# Substitutions in a nanobody directed at a MerR family regulator

A proline in a short loop, flanked by a nearby tyrosine and an aspartate, marked the site addressed on the MerR HTH family regulatory protein of Gemmiger formicilis. The binder was a nanobody of 122 residues. All structures and binding effects described here were computed, not measured in the laboratory.

Target sequence: MPEDMKKLFQITEAARACSLSRSTLLRLEEKGLLTPAYTAPDSGRRYYDNHNVARIIQIEKLKAMGLC

Starting nanobody: QVQLVESGGGLVQAGASLRLSCAASGSISSDNIRDMGWYRQAPGKQRELVAAINAGYGSTNYADSVKGRFTISRDRAKNMVYLQMNSLKPEDTAVYYCNFVFDLGGDLYLSWGQGTQVTVSS

Predicted structure:
């Protein structure tokens, strides 16, 4: 694969990877804490890359430590 | 291998227009391009969607802040995407990034350009 290409994951795959629900990811987006790597213009379906997954994990670690 | 090159950025006065272009080059078929888009990032802010377009049907999606002022278009044969930016405002100042989404063997892949600076002075 070219080094600049990143594989994309659907919302269910990203949620499963982070042990979160789909609605939790959507709420993070509404709060401006998460921006999906790609949103399909015809369907509005959200896709996530590895940077998104790392960001979600970071947010969840902060919540687990009581940092609201 | 795919490389995206943006062009058309610059410094302009409020009310002016700019047209951004982005070309995909490398060993990729235009048949594998699913979607193209423009995102922007201002200092201290997260990258945000500006506009996206489906390569086939041409369906578009725009951020509310740019509707009526910006128009995304593409040239499927040349693997190019464009952003016509009219009535520019200082708040449009940002680095603009293009992206392409590819469908390769049923998986989706995303590639980003290096970015082009757009600065709108009052």

Residues were numbered sequentially along each chain, without an antibody scheme. In the starting model, the binder's CDR3 loop ran beside a target strand, with Leu108 and Leu110 making backbone hydrogen bonds to target Leu8 and Lys6, respectively. CDR1 and CDR2 faced a second patch, formed by target Tyr38, Pro41 and Asp42.

## Val101 to Leu and Leu110 to Trp

Judged against the starting design, Val101 to Leu with Leu110 to Trp conferred essentially no change in predicted binding. In CDR3, Leu101 still met target Tyr38 but lost Leu8. Trp110 kept the backbone bond and the packing on target Leu8 and Ala37, and also reached Asp49, while CDR2 lost some contact with the target loop. Gains and losses may have cancelled, and neither substitution was kept.

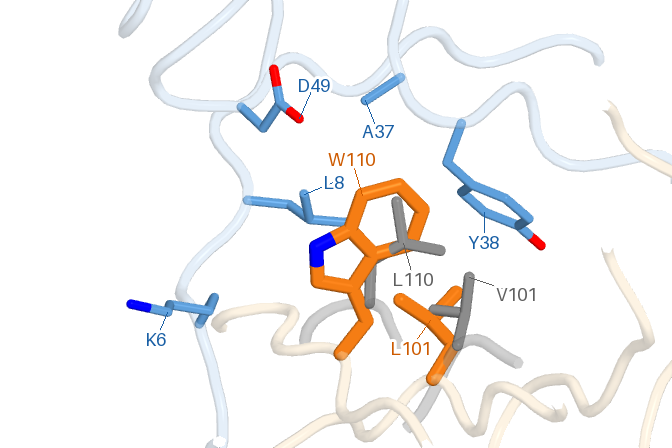
Leu110 to Trp and Val101 to Leu near target Leu8, Ala37, Tyr38 and Asp49, with old side chains gray, new ones orange and target residues blue. These views use one predicted model apiece and draw its polar contacts as dashes; only those that persist from model to model count as bonds in the text.

## Asn54 to Arg and Tyr109 to Asp

Upon substitution of Asn54 to Arg and Tyr109 to Asp, the complex was predicted to form far less readily. Asn54 in CDR2 had only grazed the target loop, whereas Tyr109 in CDR3 had lain across target Met5, Lys6 and Lys7. No reliable arrangement emerged. A short carboxylate probably replaced the ring's packing surface poorly, although the arginine could also have contributed.

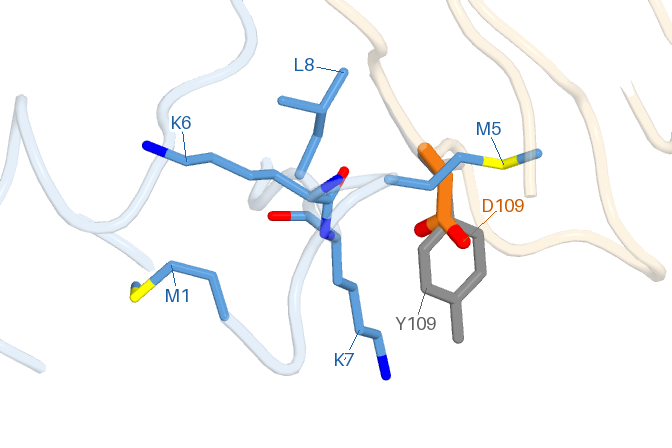
Tyr109 to Asp beside target Met5, Lys6 and Lys7.

## Leu108 to Tyr and Tyr109 to Asp

Leu108 to Tyr with Tyr109 to Asp was computed to be strongly unfavorable. Leu108 had rested against target Leu8 and Tyr47, so neighboring contacts along the strand were altered together, and the binder could not be placed with confidence. The nearby target lysines apparently did not make this a good setting for aspartate.

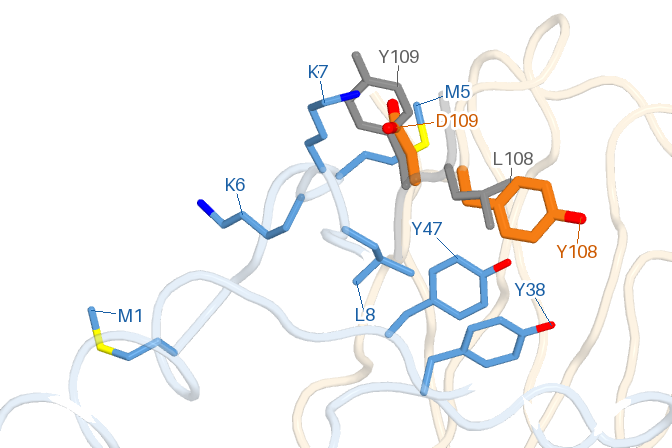
Leu108 to Tyr and Tyr109 to Asp with target Met5, Lys7, Leu8 and Tyr47.

## Phe102 to Asp and Tyr109 to Arg

Our calculations indicated that Phe102 to Asp with Tyr109 to Arg greatly disfavored complex formation. Both CDR3 rings had touched target Met5, and charged replacements would be expected to suit its nonpolar side chain less well. The new model was too uncertain to show contacts.

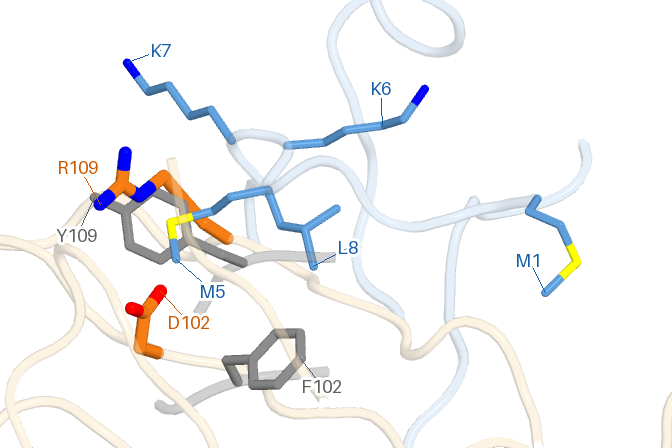
Tyr109 to Arg and Phe102 to Asp around target Met5, Lys6 and Lys7.

## Tyr109 to Val and Leu110 to Lys

The affinity of the design carrying Tyr109 to Val and Leu110 to Lys was estimated to be far below that of the best design so far, still the original. No dependable complex was obtained. Valine offered less surface than tyrosine, and lysine brought a charge where leucine had met target Leu8 and Ala37; either might have been responsible.

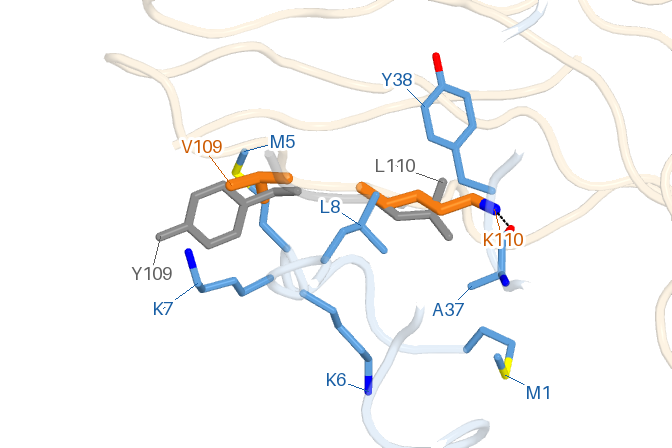
Leu110 to Lys and Tyr109 to Val near target Met5, Lys6, Leu8 and Ala37.

## Tyr109 to Ile and Leu110 to Tyr

In our computational screen, Tyr109 to Ile with Leu110 to Tyr was predicted to weaken binding severely. The aromatic and aliphatic side chains effectively traded places along the target strand, and the binder's position became uncertain. This suggested that shape mattered here as well as hydrophobicity.

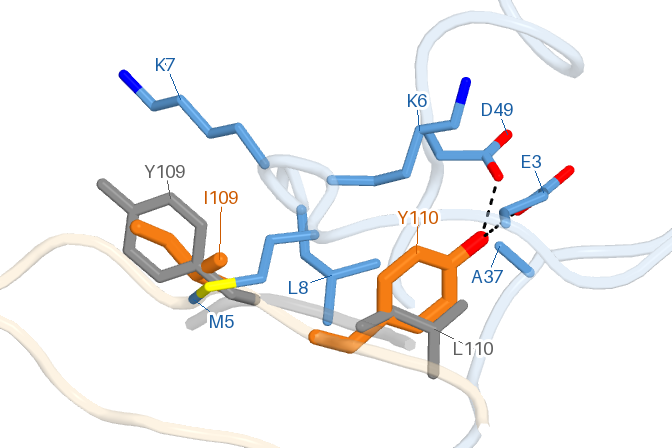
Leu110 to Tyr and Tyr109 to Ile beside target Met5, Lys7, Leu8 and Ala37.

## Asp35 to Glu and Phe102 to Gly

Compared with the starting design, Asp35 to Glu with Phe102 to Gly conferred little change in modelled binding and was not retained. In CDR1, Glu35 preserved a hydrogen bond to target Tyr38, but stopped packing on Tyr38 and Pro41 and brought its negative charge near Asp42. Gly102 gave up target Met5, while binder Leu49 and Leu110 gained Pro41 and Tyr38, respectively. The Phe102 ring thus seemed dispensable in this context.

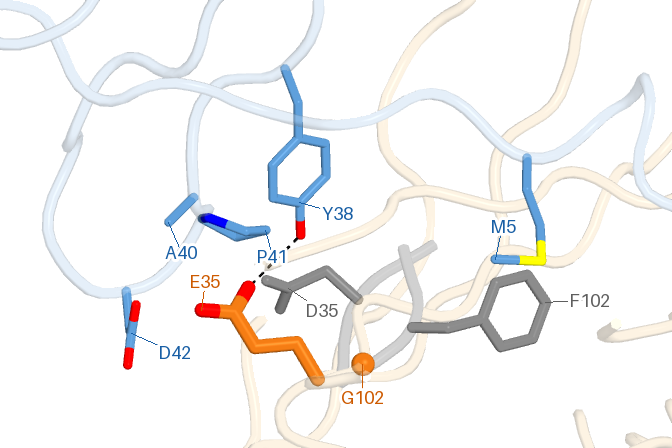
Asp35 to Glu and Phe102 to Gly with target Met5, Tyr38, Pro41 and Asp42.

## Asp35 to Thr and Tyr109 to Trp

Upon substitution of Asp35 to Thr and Tyr109 to Trp, the modelled complex formed far more readily, and this became the best design so far. Trp109 met the same target residues as tyrosine, Met5, Lys6 and Lys7, perhaps covering them more fully with its larger ring. Thr35 lost the hydrogen bond and only brushed target Tyr38, but it removed a negative charge from the vicinity of Asp42.

Elsewhere, framework Leu49 gained target Pro41, binder Leu110 gained Tyr38, and binder Ser59 lost Asp42. The two substitutions could not be credited separately, and both were carried forward.

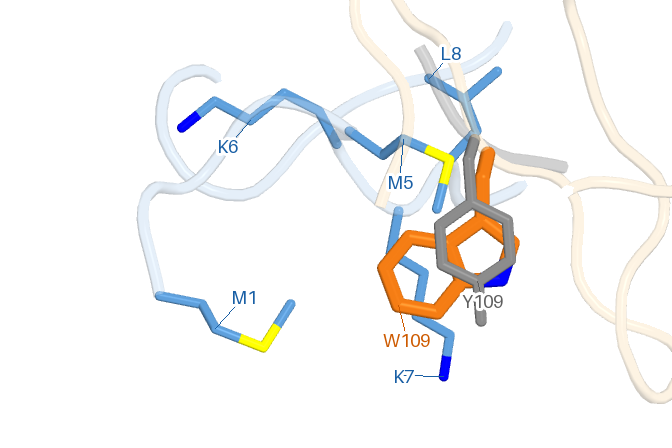
Tyr109 to Trp against target Met5, Lys6 and Lys7.

## Arg34 to Glu and Asp107 to Gly

Arg34 to Glu with Asp107 to Gly had no appreciable computed effect and was set aside. Neither side chain at CDR1 position 34 contacted the target steadily. Gly107 lost the aspartate's salt bridge to target Lys7, but the backbone of binder Gly106 formed a hydrogen bond with that lysine, possibly compensating.

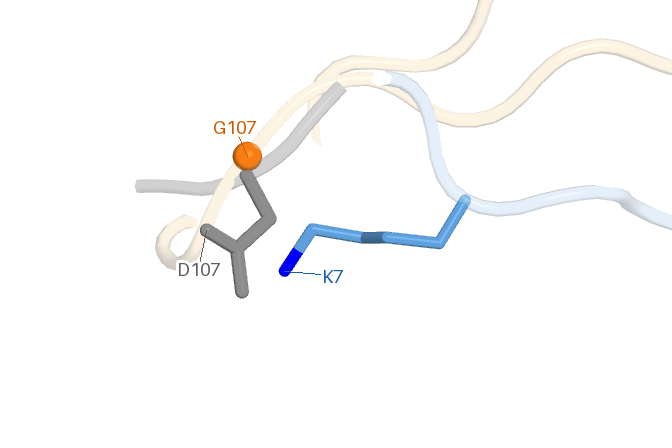
Asp107 to Gly beside target Lys7.

## Leu108 to Asn and Leu110 to Asn

Our calculations indicated that Leu108 to Asn with Leu110 to Asn strongly disfavored association. Both leucines had packed against target Leu8, and without them no trustworthy structure was found. Asparagine could in principle make the same backbone bonds, so lost nonpolar packing was the likelier cause.

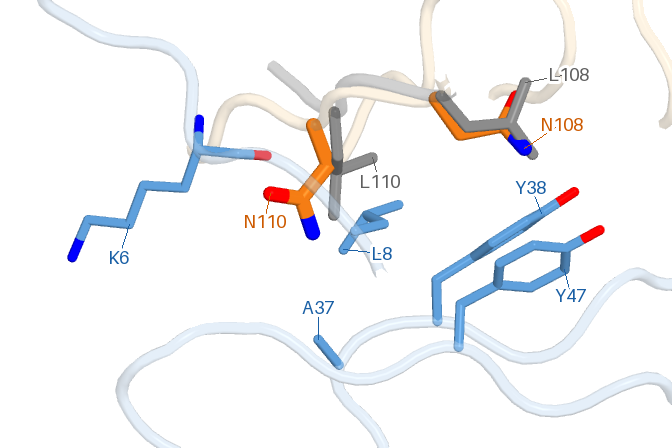
Leu108 to Asn and Leu110 to Asn around target Leu8, Tyr38 and Tyr47.

## Asn61 to Leu and Leu110 to Tyr

With Asn61 to Leu and Leu110 to Tyr, estimated affinity fell far below that of the best design so far. Asn61 in CDR2 had contacted target Pro41, and Leu110 had sat against target Leu8 and Tyr38. The new contacts could not be determined. Tyr110 had again accompanied a large loss, though never alone.

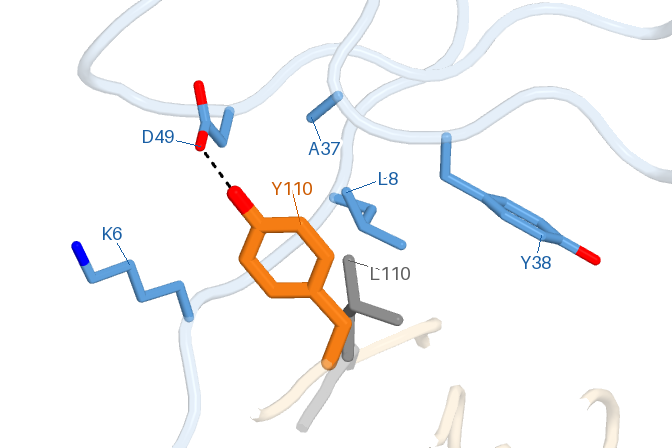
Leu110 to Tyr near target Leu8, Ala37, Tyr38 and Asp49.

## Asn61 to Gln and Leu110 to Trp

In our screen, Asn61 to Gln with Leu110 to Trp was predicted to weaken binding. Gln61 still met target Pro41, and Trp110 added packing on target Lys6, Ala37 and Asp49. However, binder Leu49 left Pro41, and binder Asp107 approached the like-charged target Glu13. The larger side chains may have shifted the binder unfavorably.

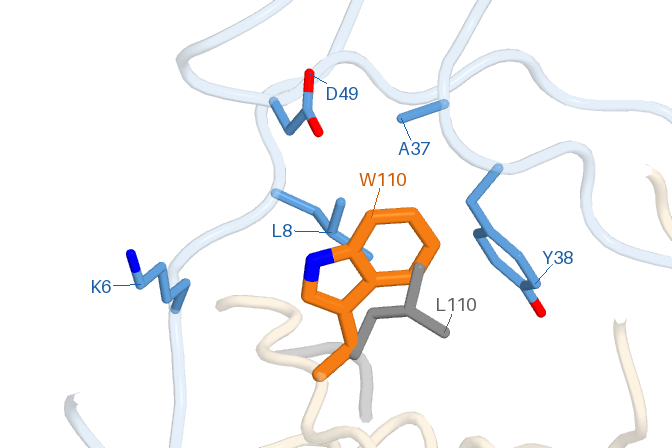
Leu110 to Trp among target Lys6, Leu8, Ala37, Tyr38 and Asp49.

## Leu104 to Thr and Leu110 to Ser

Judged against the best design so far, Leu104 to Thr with Leu110 to Ser conferred greatly diminished predicted binding. CDR3 position 104 lost only a marginal contact with target Met5. Ser110 retained the backbone bond and target Leu8 but lost Tyr38, and binder Leu49 lost Pro41. New contacts from binder Thr35 to Tyr38 and Val101 to Leu8 did not compensate, consistent with a need for nonpolar bulk at position 110.

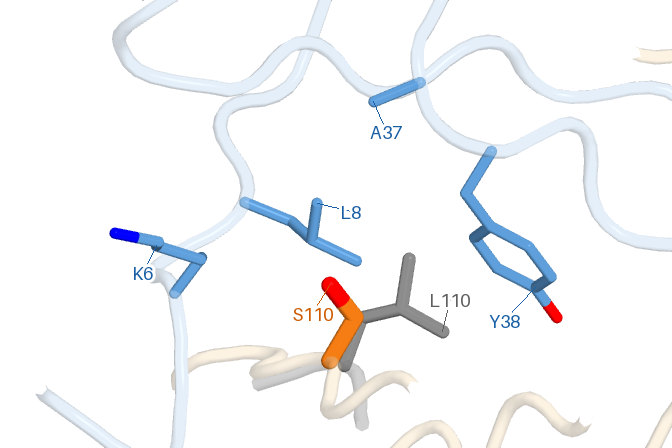
Leu110 to Ser near target Lys6, Leu8 and Tyr38.

## Asp107 to Gly and Leu110 to Ile

Upon substitution of Asp107 to Gly and Leu110 to Ile, the complex was expected to form about as readily, and the pair was not adopted. Isoleucine reproduced leucine's backbone bond and its packing on target Leu8 and Tyr38. Loss of the salt bridge to target Lys7 was again tolerated.

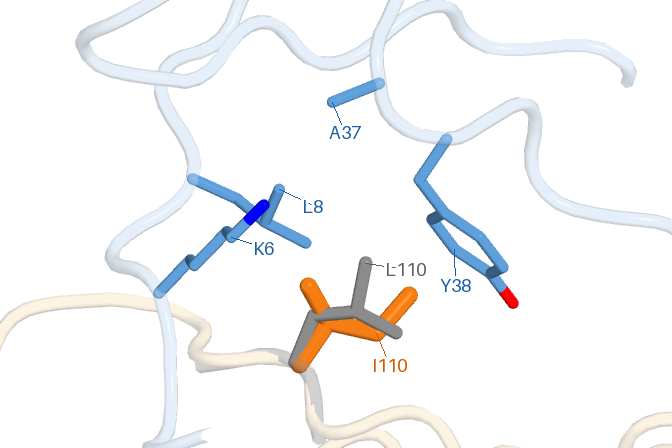
Leu110 to Ile near target Lys6, Leu8 and Tyr38.

## Asn54 to Tyr and Asn61 to Trp

Asn54 to Tyr with Asn61 to Trp was predicted to be highly unfavorable. Where Asn54 had scarcely reached target Asp42, Tyr54 packed against Pro41 and Asp42 and hydrogen-bonded to the latter's backbone. Trp61 kept target Pro41, while binder Leu110 lost Tyr38. These contacts did not readily explain so large a decline.

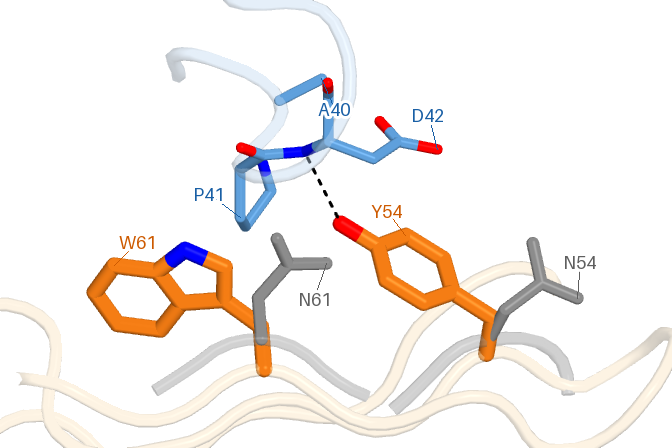
Asn54 to Tyr and Asn61 to Trp beside target Ala40, Pro41 and Asp42.

## Thr35 to Tyr and Asp103 to Arg

Our calculations indicated that Thr35 to Tyr with Asp103 to Arg favored complex formation, and both were kept. Whereas threonine had hardly reached target Tyr38, Tyr35 lay along Tyr38, Ala40, Pro41 and Asp42 and hydrogen-bonded to Asp42, as binder Asn54 now did too. CDR3 position 103 made no stable contact before or after. The tyrosine was therefore the more plausible contributor, but an effect of the charge reversal could not be excluded.

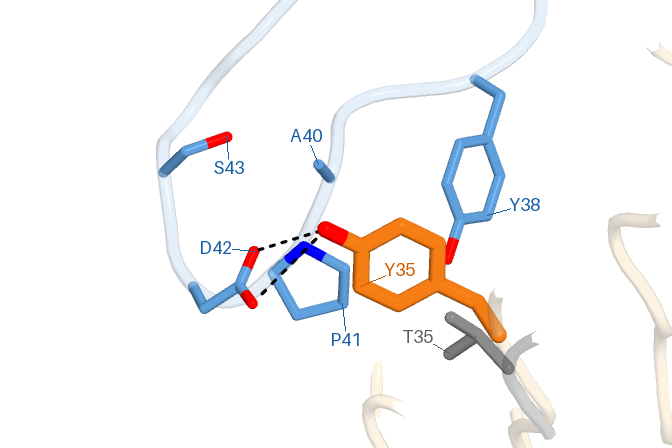
Thr35 to Tyr with target Tyr38, Ala40, Pro41 and Asp42.

## The resulting design and the target's preferences

The best design overall differed from the start by Asp35 to Tyr, Asp103 to Arg and Tyr109 to Trp. It was predicted to bind far better than the original, with moderate confidence in the modelled interface.

Final nanobody: QVQLVESGGGLVQAGASLRLSCAASGSISSDNIRYMGWYRQAPGKQRELVAAINAGYGSTNYADSVKGRFTISRDRAKNMVYLQMNSLKPEDTAVYYCNFVFRLGGDLWLSWGQGTQVTVSS

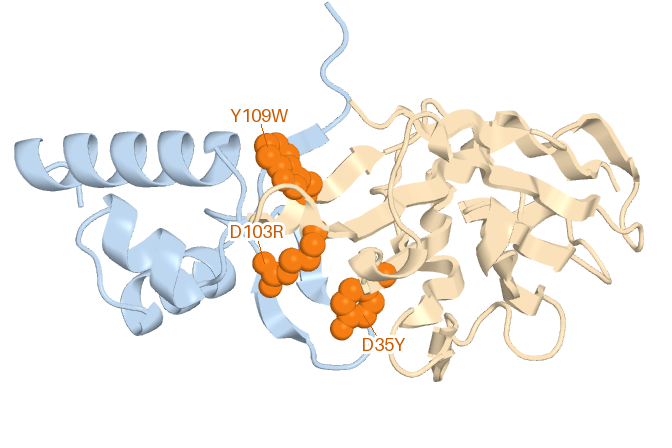
The whole final complex, with the target pale blue, the binder pale orange and side chains differing from the start as orange spheres.

The predictions favored a CDR3 paired through its backbone with target Lys6 and Leu8, presenting leucine at 108, a large aromatic ring at 109, and leucine or isoleucine at 110. At the target's proline loop, they favored tyrosine at binder position 35, offering both a ring for packing and a hydrogen bond to Asp42, with asparagines retained at 54 and 61. Binder positions 34, 102 and 107 appeared more forgiving.

They disfavored designs with nonaromatic residues at 109, polar or charged residues at 110, or larger side chains at 54 and 61, even where contacts were added. Because substitutions always came in pairs, each positional preference remained an inference.